# Side-chain swaps in a minibinder against acylphosphatase

The target is an acylphosphatase from Alphaproteobacteria.

Target sequence: MSKLSRRYFVTGRVQGVGYRYWATTRAKALNLVGWVRNRRDGRVEILAYGEKSDLDSLGQDLHAGPEAAQVDAVEEGPVTPEEAELAAGATKFSQTPTL

Starting binder sequence: HPLTPEERAREAAEAVGRFALELEEERGAVVDVDVVVRPLSPDAAVLIADVYIGGADDGIPKIRFRKVGDSVEVLKEDPEYLDVAEELREVLLQ

The two are predicted to dock like this:
């Protein structure tokens, strides 16, 4: 019943391999909103909002990825109150440009 | 040592991924690819590539390719992205 925001960082061979599309599909299936993007340091970053159990499931799913991906680590990162408010206002889960 | 057909298809898959990253940087738009490689026989492998452009995700790729050996077939191409489809086809023929 209580919703929260959560940030994940994914390390490995995860860019240019369909990981963002795969993650978007998984997040939508879990009724999560937010976004996924590539980071210039080579990681994939996700900010998601929804039920705790669904966010936990996403975190577990992120270790897999599509066939071409090789995930080395999934780490939870901090979320500021401002970021949490923006994520809670999202109406869909989308891919955003590399930052 | 010559590459197996599957190894060659996986090299093509990596080239598609690099192309997508370069295109995203050049155009400032989200470009992602989903590539599947499967062996067909000891002498052949198939690569299927789905290209997603624009970031708003309706689950529908703008371009889809099928590659077996040196044969590349365009299974789907959005009229808006014909230039991208041609560039990627040339990448797959390398």
């Amino acid at each position: 019943m209580s919703k929260l925001s959560r940030r994940y960082f994914v390390t490995g061979r995860v860019q240019g391999v369909g990981y963002r599309y795969w993650a978007t599909t998984r997040a939508k299936a879990l009724n999560l909103v937010g976004w996924v993007r590539n980071r210039r340091d080579g990681r994939v970053e996700i900010l998601a909002y929804g039920e705790k159990s669904d966010l936990d499931s996403l975190g577990q799913d992120l270790h897999a990825g599509p066939e071409a991906a090789q995930v080395d680590a999934v780490e939870e990162g901090p979320v500021t109150p401002e970021e949490a408010e923006l994520a809670a206002g999202a109406t869909k889960f989308s891919q955003t440009p590399t930052l | 040592h010559p590459l197996t057909p599957e190894e060659r298809a996986r090299e093509a898959a990596e080239a598609v991924g690099r192309f997508a990253l370069e295109l995203e940087e050049e155009r400032g738009a989200v470009v992602d690819v989903d590539v599947v490689v499967r062996p067909l026989s000891p002498d052949a492998a198939v690569l299927i590539a789905d290209v997603y452009i624009g970031g708003a995700d309706d689950g529908i790729p703008k371009i889809r390719f099928r590659k077996v050996g040196d044969s590349v077939e365009v299974l789907k191409e959005d009229p808006e992205y014909l230039d991208v489809a041609e560039e990627l086809r040339e990448v797959l023929l390398q």

Every structure and outcome here is a computed prediction, and none comes from a measurement.

## Step 1: Glycine 55 to aspartate

Swapping the binder's glycine 55 to aspartate makes the design rank better. The starting binder has no reliable placement on the target, whereas this variant settles with its loop residue Asp55 in a salt bridge to the target's Lys92. Glycine has no side chain to offer that positive charge, so the new carboxylate plausibly supplies an anchor. This variant becomes the parent sequence, on which the next swaps are made.

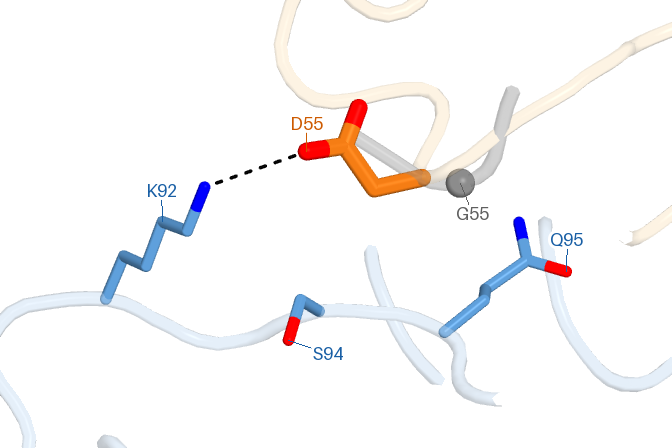
Glycine 55 to aspartate, with the old residue in gray, the new side chain in orange and the target's Lys92, Ser94 and Gln95 in blue. These views use one predicted model apiece and draw its polar contacts as dashes; only those that persist from model to model count as bonds in the text.

## Step 2: Leucine 21 to glycine, arginine 38 to glutamine

Changing leucine 21 to glycine and arginine 38 to glutamine leaves predicted binding far weaker. In the parent sequence, Leu21 in the first helix rests against the target's Gln15 and Gly16, while Arg38 in the first strand pairs with the target's Glu67. The variant cannot be placed with confidence. Either the lost nonpolar surface or the lost charge could be responsible, and neither swap is kept.

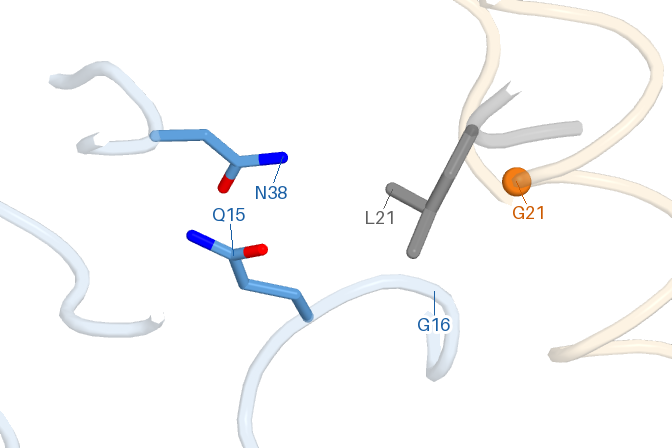
Leucine 21 to glycine, beside the target's Gln15, Gly16 and Asn38.

## Step 3: Glutamate 14 to aspartate, glutamate 24 to glutamine

With glutamate 14 to aspartate and glutamate 24 to glutamine, the design ranks far worse and is set aside. In the binder's first helix, Glu14 forms a salt bridge with the target's Arg13, and Glu24 pairs with the target's Arg20 and hydrogen bonds to its Thr98. Shortening one acid and neutralizing the other leaves no dependable binding mode, although this step cannot apportion the damage.

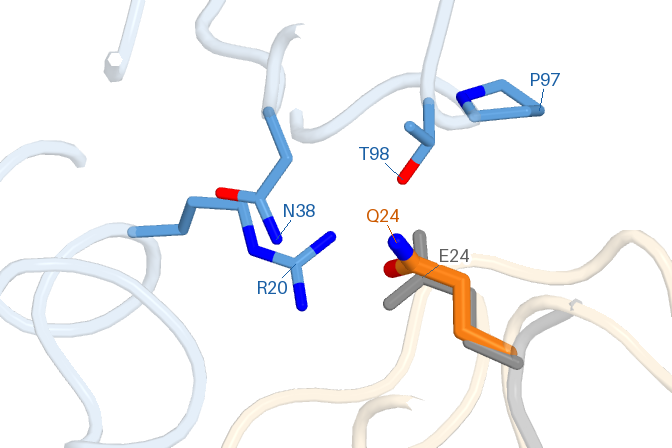
Glutamate 24 to glutamine, overlaid on the parent's pose, with the target's Arg20, Asn38, Pro97 and Thr98.

## Step 4: Leucine 21 to serine

On its own, leucine 21 to serine makes predicted binding much weaker. Leucine covers the target's Gln15 and Gly16, and with the small, polar serine the binder's position becomes uncertain. This patch seems to need nonpolar bulk, which also fits the result with glycine in step 2. Leu21 stays.

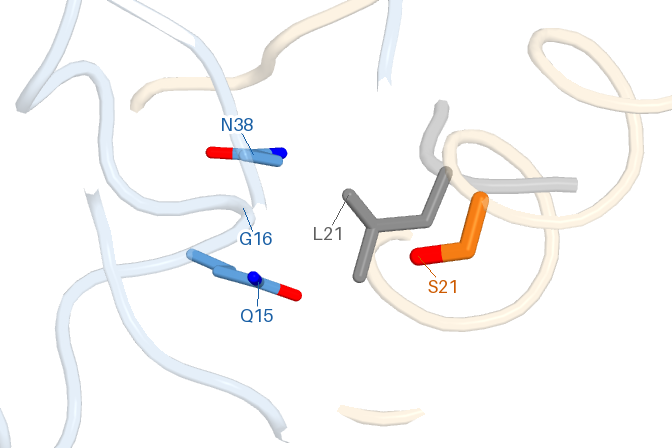
Leucine 21 to serine, facing the target's Gln15, Gly16 and Asn38.

## Step 5: Glycine 17 to phenylalanine

The swap of glycine 17 to phenylalanine ranks far worse. Gly17, in the binder's first helix, only grazes the target's Gly16, and no convincing complex emerges with phenylalanine. A light contact need not mean spare room: the helix may lie too close to the target's loop to admit a ring. The parent sequence keeps its glycine.

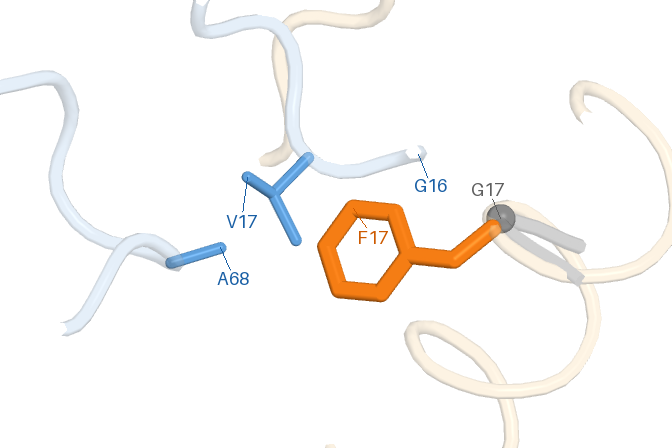
Glycine 17 to phenylalanine, superimposed on the parent's pose, near the target's Gly16, Val17 and Ala68.

## Step 6: Aspartate 32 to glutamate, glycine 59 to leucine

Predicted binding is weaker after swapping aspartate 32 to glutamate and glycine 59 to leucine. Asp32, in the binder's first strand, lies against the target's Gly18 and Arg20, hydrogen bonding to the glycine's backbone and forming a salt bridge with the arginine. The binder's loop residue Gly59 skims the target's Tyr21.

The variant has no well-defined placement and is dropped. Glutamate keeps the charge but may overshoot its partners, and leucine may crowd the loop.

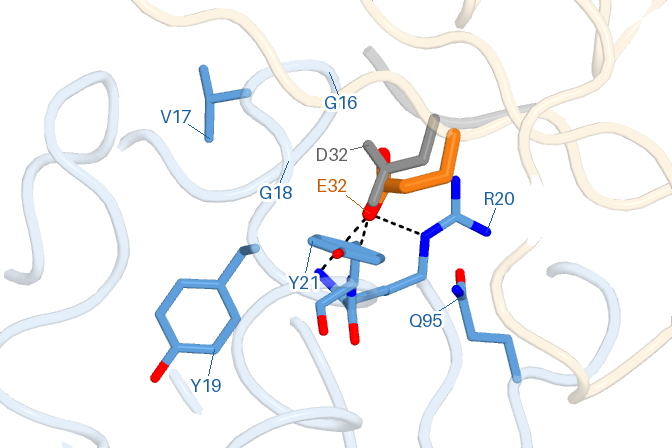
Aspartate 32 to glutamate, with the target's Gly16 through Tyr21 and Gln95.

## Step 7: Glutamate 25 to aspartate, valine 30 to leucine

Together, glutamate 25 to aspartate and valine 30 to leucine rank far worse. The binder's helical Glu25 makes a salt bridge to the target's Arg40, and its loop residue Val30 nestles against the target's Gln95 and Thr96. Both swaps preserve chemical character, yet the modelled complex becomes unreliable, suggesting that reach or shape matters here. The parent sequence is unchanged.

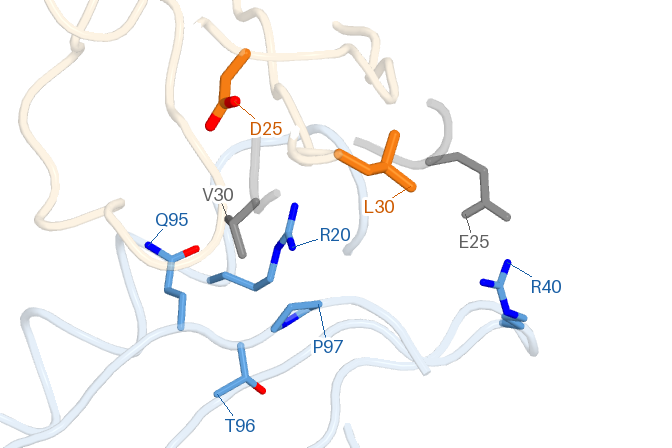
Valine 30 to leucine and glutamate 25 to aspartate, overlaid on the parent's pose, with the target's Arg20, Arg40, Gln95, Thr96 and Pro97.

## Step 8: Aspartate 34 to tyrosine, valine 35 to proline

Swapping aspartate 34 to tyrosine and valine 35 to proline makes predicted binding far stronger. In the binder's first strand, Asp34 only brushes the target's Val17, Gly18 and Pro66, whereas Tyr34 packs against the target's Gly18, Tyr21 and Pro66. Next door, valine hardly reaches the target's Ala68, but proline sits against both that alanine and the target's Val17.

The binder's backbone also gains a hydrogen bond from Val37 to the target's Glu67 and loses one from Val31 to the target's Arg20. The rings probably cover this largely nonpolar surface better, though neither swap can be credited alone. Both enter the parent sequence.

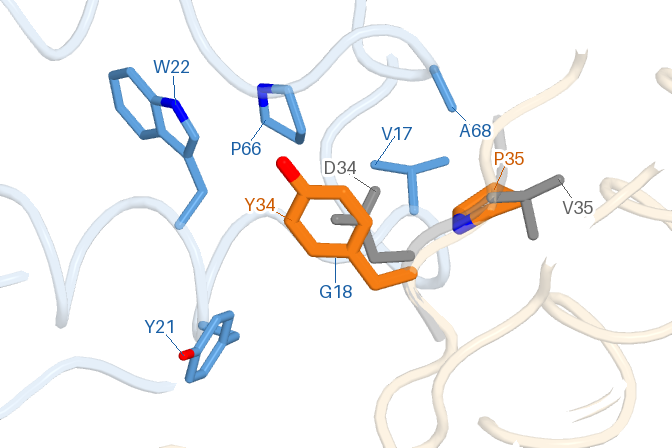
Aspartate 34 to tyrosine and valine 35 to proline, with the target's Val17, Gly18, Tyr21, Trp22, Pro66 and Ala68.

## Step 9: Glycine 17 to histidine

The design ranks far worse with glycine 17 to histidine, so the swap is discarded. Glycine's glancing contact with the target's Gly16 again gives way to an uncertain placement. Histidine is more polar than phenylalanine but fares similarly, which points to size as the likely problem.

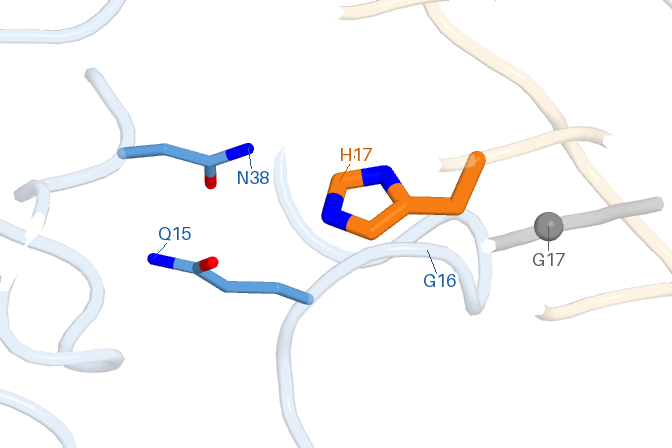
Glycine 17 to histidine, near the target's Gln15, Gly16 and Asn38.

## Step 10: Glutamate 14 to isoleucine

Changing glutamate 14 to isoleucine leaves the ranking about the same. The salt bridge to the target's Arg13 becomes a faint touch. Elsewhere, the binder's Tyr34 picks up the target's Trp22, and its Glu24 loses a hydrogen bond to the backbone of the target's Thr98.

The bridge appears dispensable, which casts suspicion on the swap at position 24 in step 3 without proving it responsible. The parent sequence retains Glu14.

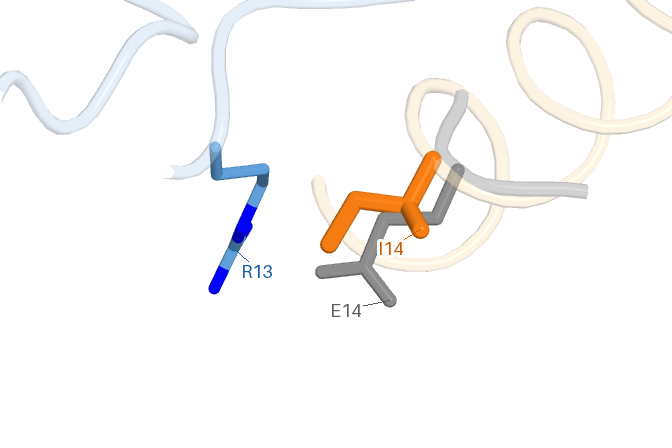
Glutamate 14 to isoleucine, opposite the target's Arg13.

## Step 11: Valine 30 to leucine, valine 37 to isoleucine

Combining valine 30 to leucine with valine 37 to isoleucine weakens predicted binding. At binder position 30, valine contacts the target's Gln95, Thr96 and Pro97, while leucine meets Arg20 and Gln95 instead. Position 37 keeps its backbone hydrogen bond to the target's Glu67.

The binder also loses the salt bridge from Asp55 to the target's Lys92 and the bond from Glu24 to the target's Thr98 backbone. Leucine may be nudging this stretch of the target away, but its effect is not isolated. Both valines remain.

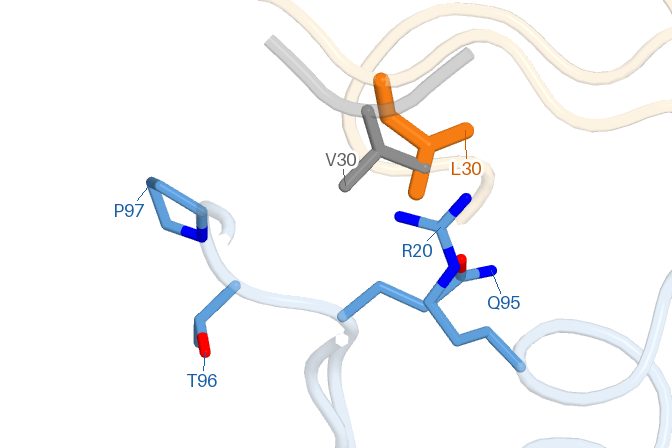
Valine 30 to leucine, among the target's Arg20, Gln95, Thr96 and Pro97.

## Step 12: Valine 36 to lysine

Predicted binding is essentially unchanged by valine 36 to lysine. Either side chain in the binder's first strand makes only marginal contact with the target's Glu67, so a nearby opposite charge does not guarantee a salt bridge. The binder's Tyr34 gains packing against the target's Trp22 without evident benefit, and the swap is not carried forward.

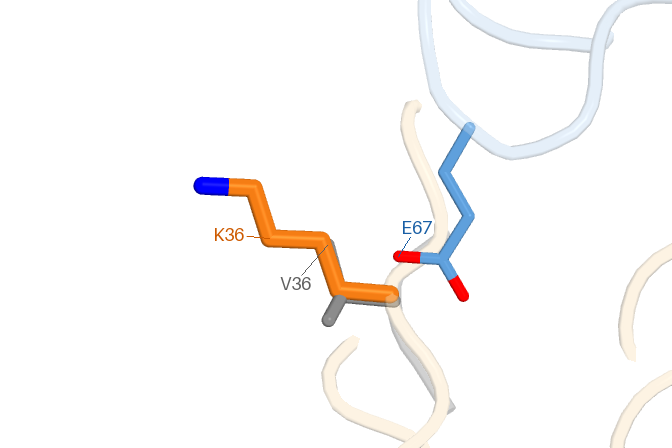
Valine 36 to lysine, next to the target's Glu67.

## Step 13: Glutamate 77 to lysine

With glutamate 77 to lysine, the variant ranks roughly level with the parent sequence. This position in the binder's fourth strand has no lasting contact with the target before or after, which probably explains why reversing its charge is tolerated. The binder's Tyr34 again reaches the target's Trp22. Glu77 is retained.

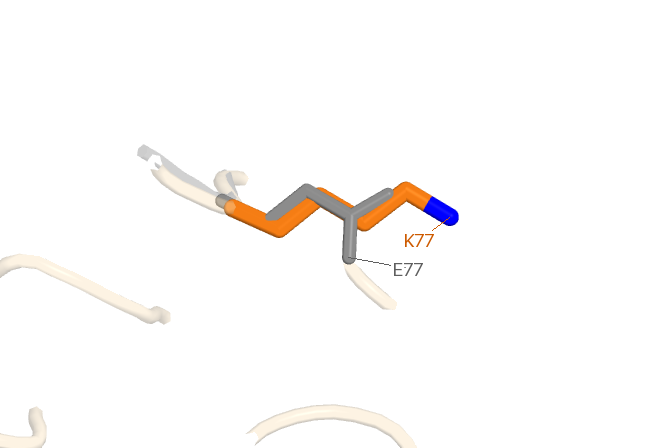
Glutamate 77 to lysine, with no target residue near enough to draw.

## Step 14: Alanine 29 to glutamate

The swap of alanine 29 to glutamate ranks better. In this binder loop, old and new side chains alike only graze the target's Pro97, so the direct contact does not explain the gain. However, the binder's Val30 now also leans on the target's Arg20, and the backbone of its Gly54 hydrogen bonds to the target's Gln95. The benefit may come from a small adjustment of the loops. Glu29 joins the parent sequence.

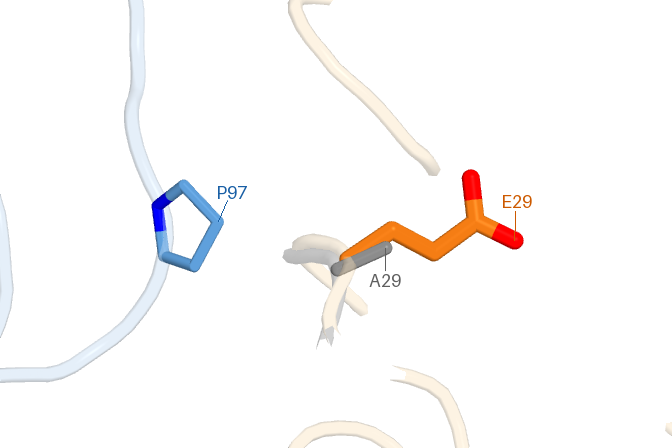
Alanine 29 to glutamate, beside the target's Pro97.

## Step 15: Tyrosine 34 to phenylalanine

Switching tyrosine 34 to phenylalanine makes little difference to predicted binding. The new ring keeps the contacts with the target's Gly18, Tyr21 and Pro66 and adds Trp22, while the binder's Glu14 loses its salt bridge to the target's Arg13. Tyrosine's hydroxyl therefore seems unnecessary for this packing. With nothing gained overall, Tyr34 stays.

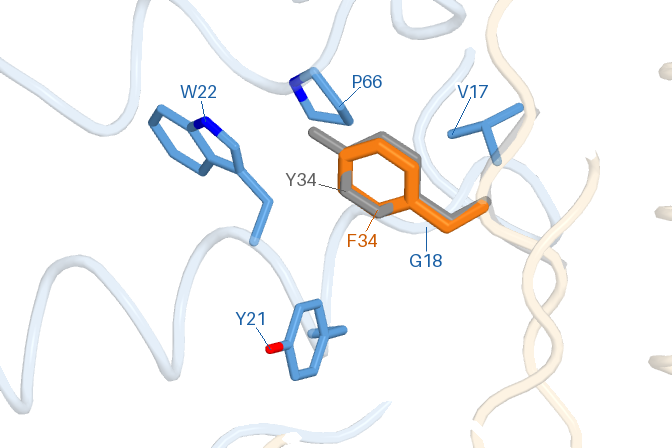
Tyrosine 34 to phenylalanine, with the target's Val17, Gly18, Tyr21, Trp22 and Pro66.

## Step 16: Glutamate 25 to aspartate

Made alone, glutamate 25 to aspartate ranks worse. The salt bridge to the target's Arg40 survives, but the binder's Val30 loses its packing against the target's Arg20 and Pro97, and its Gly54 no longer bonds to the target's Gln95. Holding the bridge with a shorter side chain may pull the binder out of position, an effect that could also contribute in step 7. The parent sequence keeps Glu25.

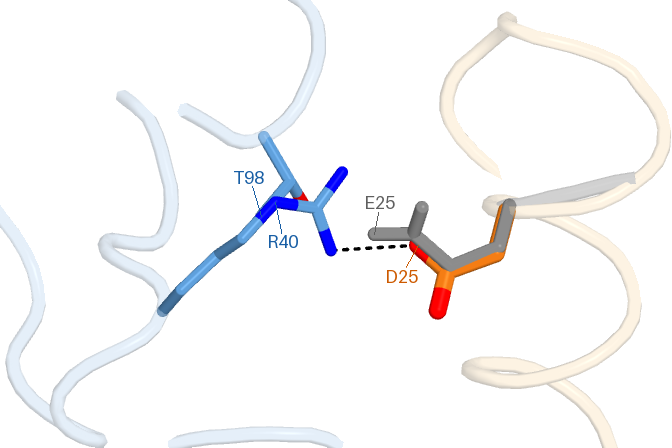
Glutamate 25 to aspartate, near the target's Arg40 and Thr98.

## Step 17: Aspartate 32 to tyrosine, tyrosine 52 to leucine

Predicted binding is far weaker with aspartate 32 to tyrosine and tyrosine 52 to leucine. The first swap removes the carboxylate that engages the target's Gly18 backbone and Arg20. The other, in the binder's second strand, removes a ring that rests on the target's Tyr21. Either loss could explain why the variant finds no clear seat on the target, and neither swap is kept.

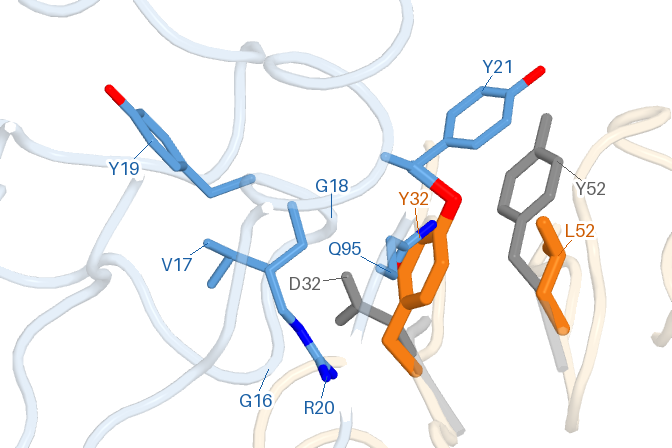
Aspartate 32 to tyrosine and tyrosine 52 to leucine, with the target's Gly16 through Tyr21 and Gln95.

## The resulting design

The best design in the series is the one from step 14, which ranks far better than the start. It carries alanine 29 to glutamate, aspartate 34 to tyrosine, valine 35 to proline and glycine 55 to aspartate.

Final binder sequence: HPLTPEERAREAAEAVGRFALELEEERGEVVDVYPVVRPLSPDAAVLIADVYIGDADDGIPKIRFRKVGDSVEVLKEDPEYLDVAEELREVLLQ

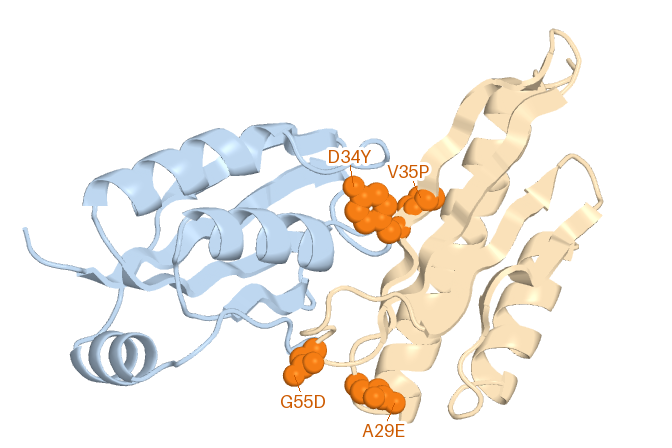
The whole final complex, with the target in pale blue, the binder in pale orange and the side chains that differ from the start as orange spheres.

## What this target wants from a binder

The predictions favor acidic side chains facing the target's positive charges: binder Glu24 and Asp32 for Arg20, Glu25 for Arg40, and Asp55 for Lys92. Length counts too, with glutamate preferred over aspartate at position 25. The binder's Arg38 and Asp57 pair with the target's Glu67 and Lys28, respectively, though neither is tested alone. The bridge to the target's Arg13 appears optional.

For packing, the predictions favor an aromatic ring at binder position 34 together with proline at 35, covering the target's Val17, Gly18, Tyr21, Pro66 and Ala68. They also favor leucine at 21 over the target's Gln15 and Gly16 and, less certainly, valine at 30 along its Gln95 to Pro97 and tyrosine at 52 on its Tyr21. Backbone hydrogen bonds tie binder Val33 and Val37 to the target's Gly18 and Glu67, and the binder's Glu29 seems to help indirectly.

The predictions argue against bulk at binder position 17, a small side chain at 21 and, on the evidence of paired swaps, leucine at 30 or the replacement of Glu24 or Asp32. Lysine at binder position 36 or 77, where it finds no steady partner, brings no predicted gain.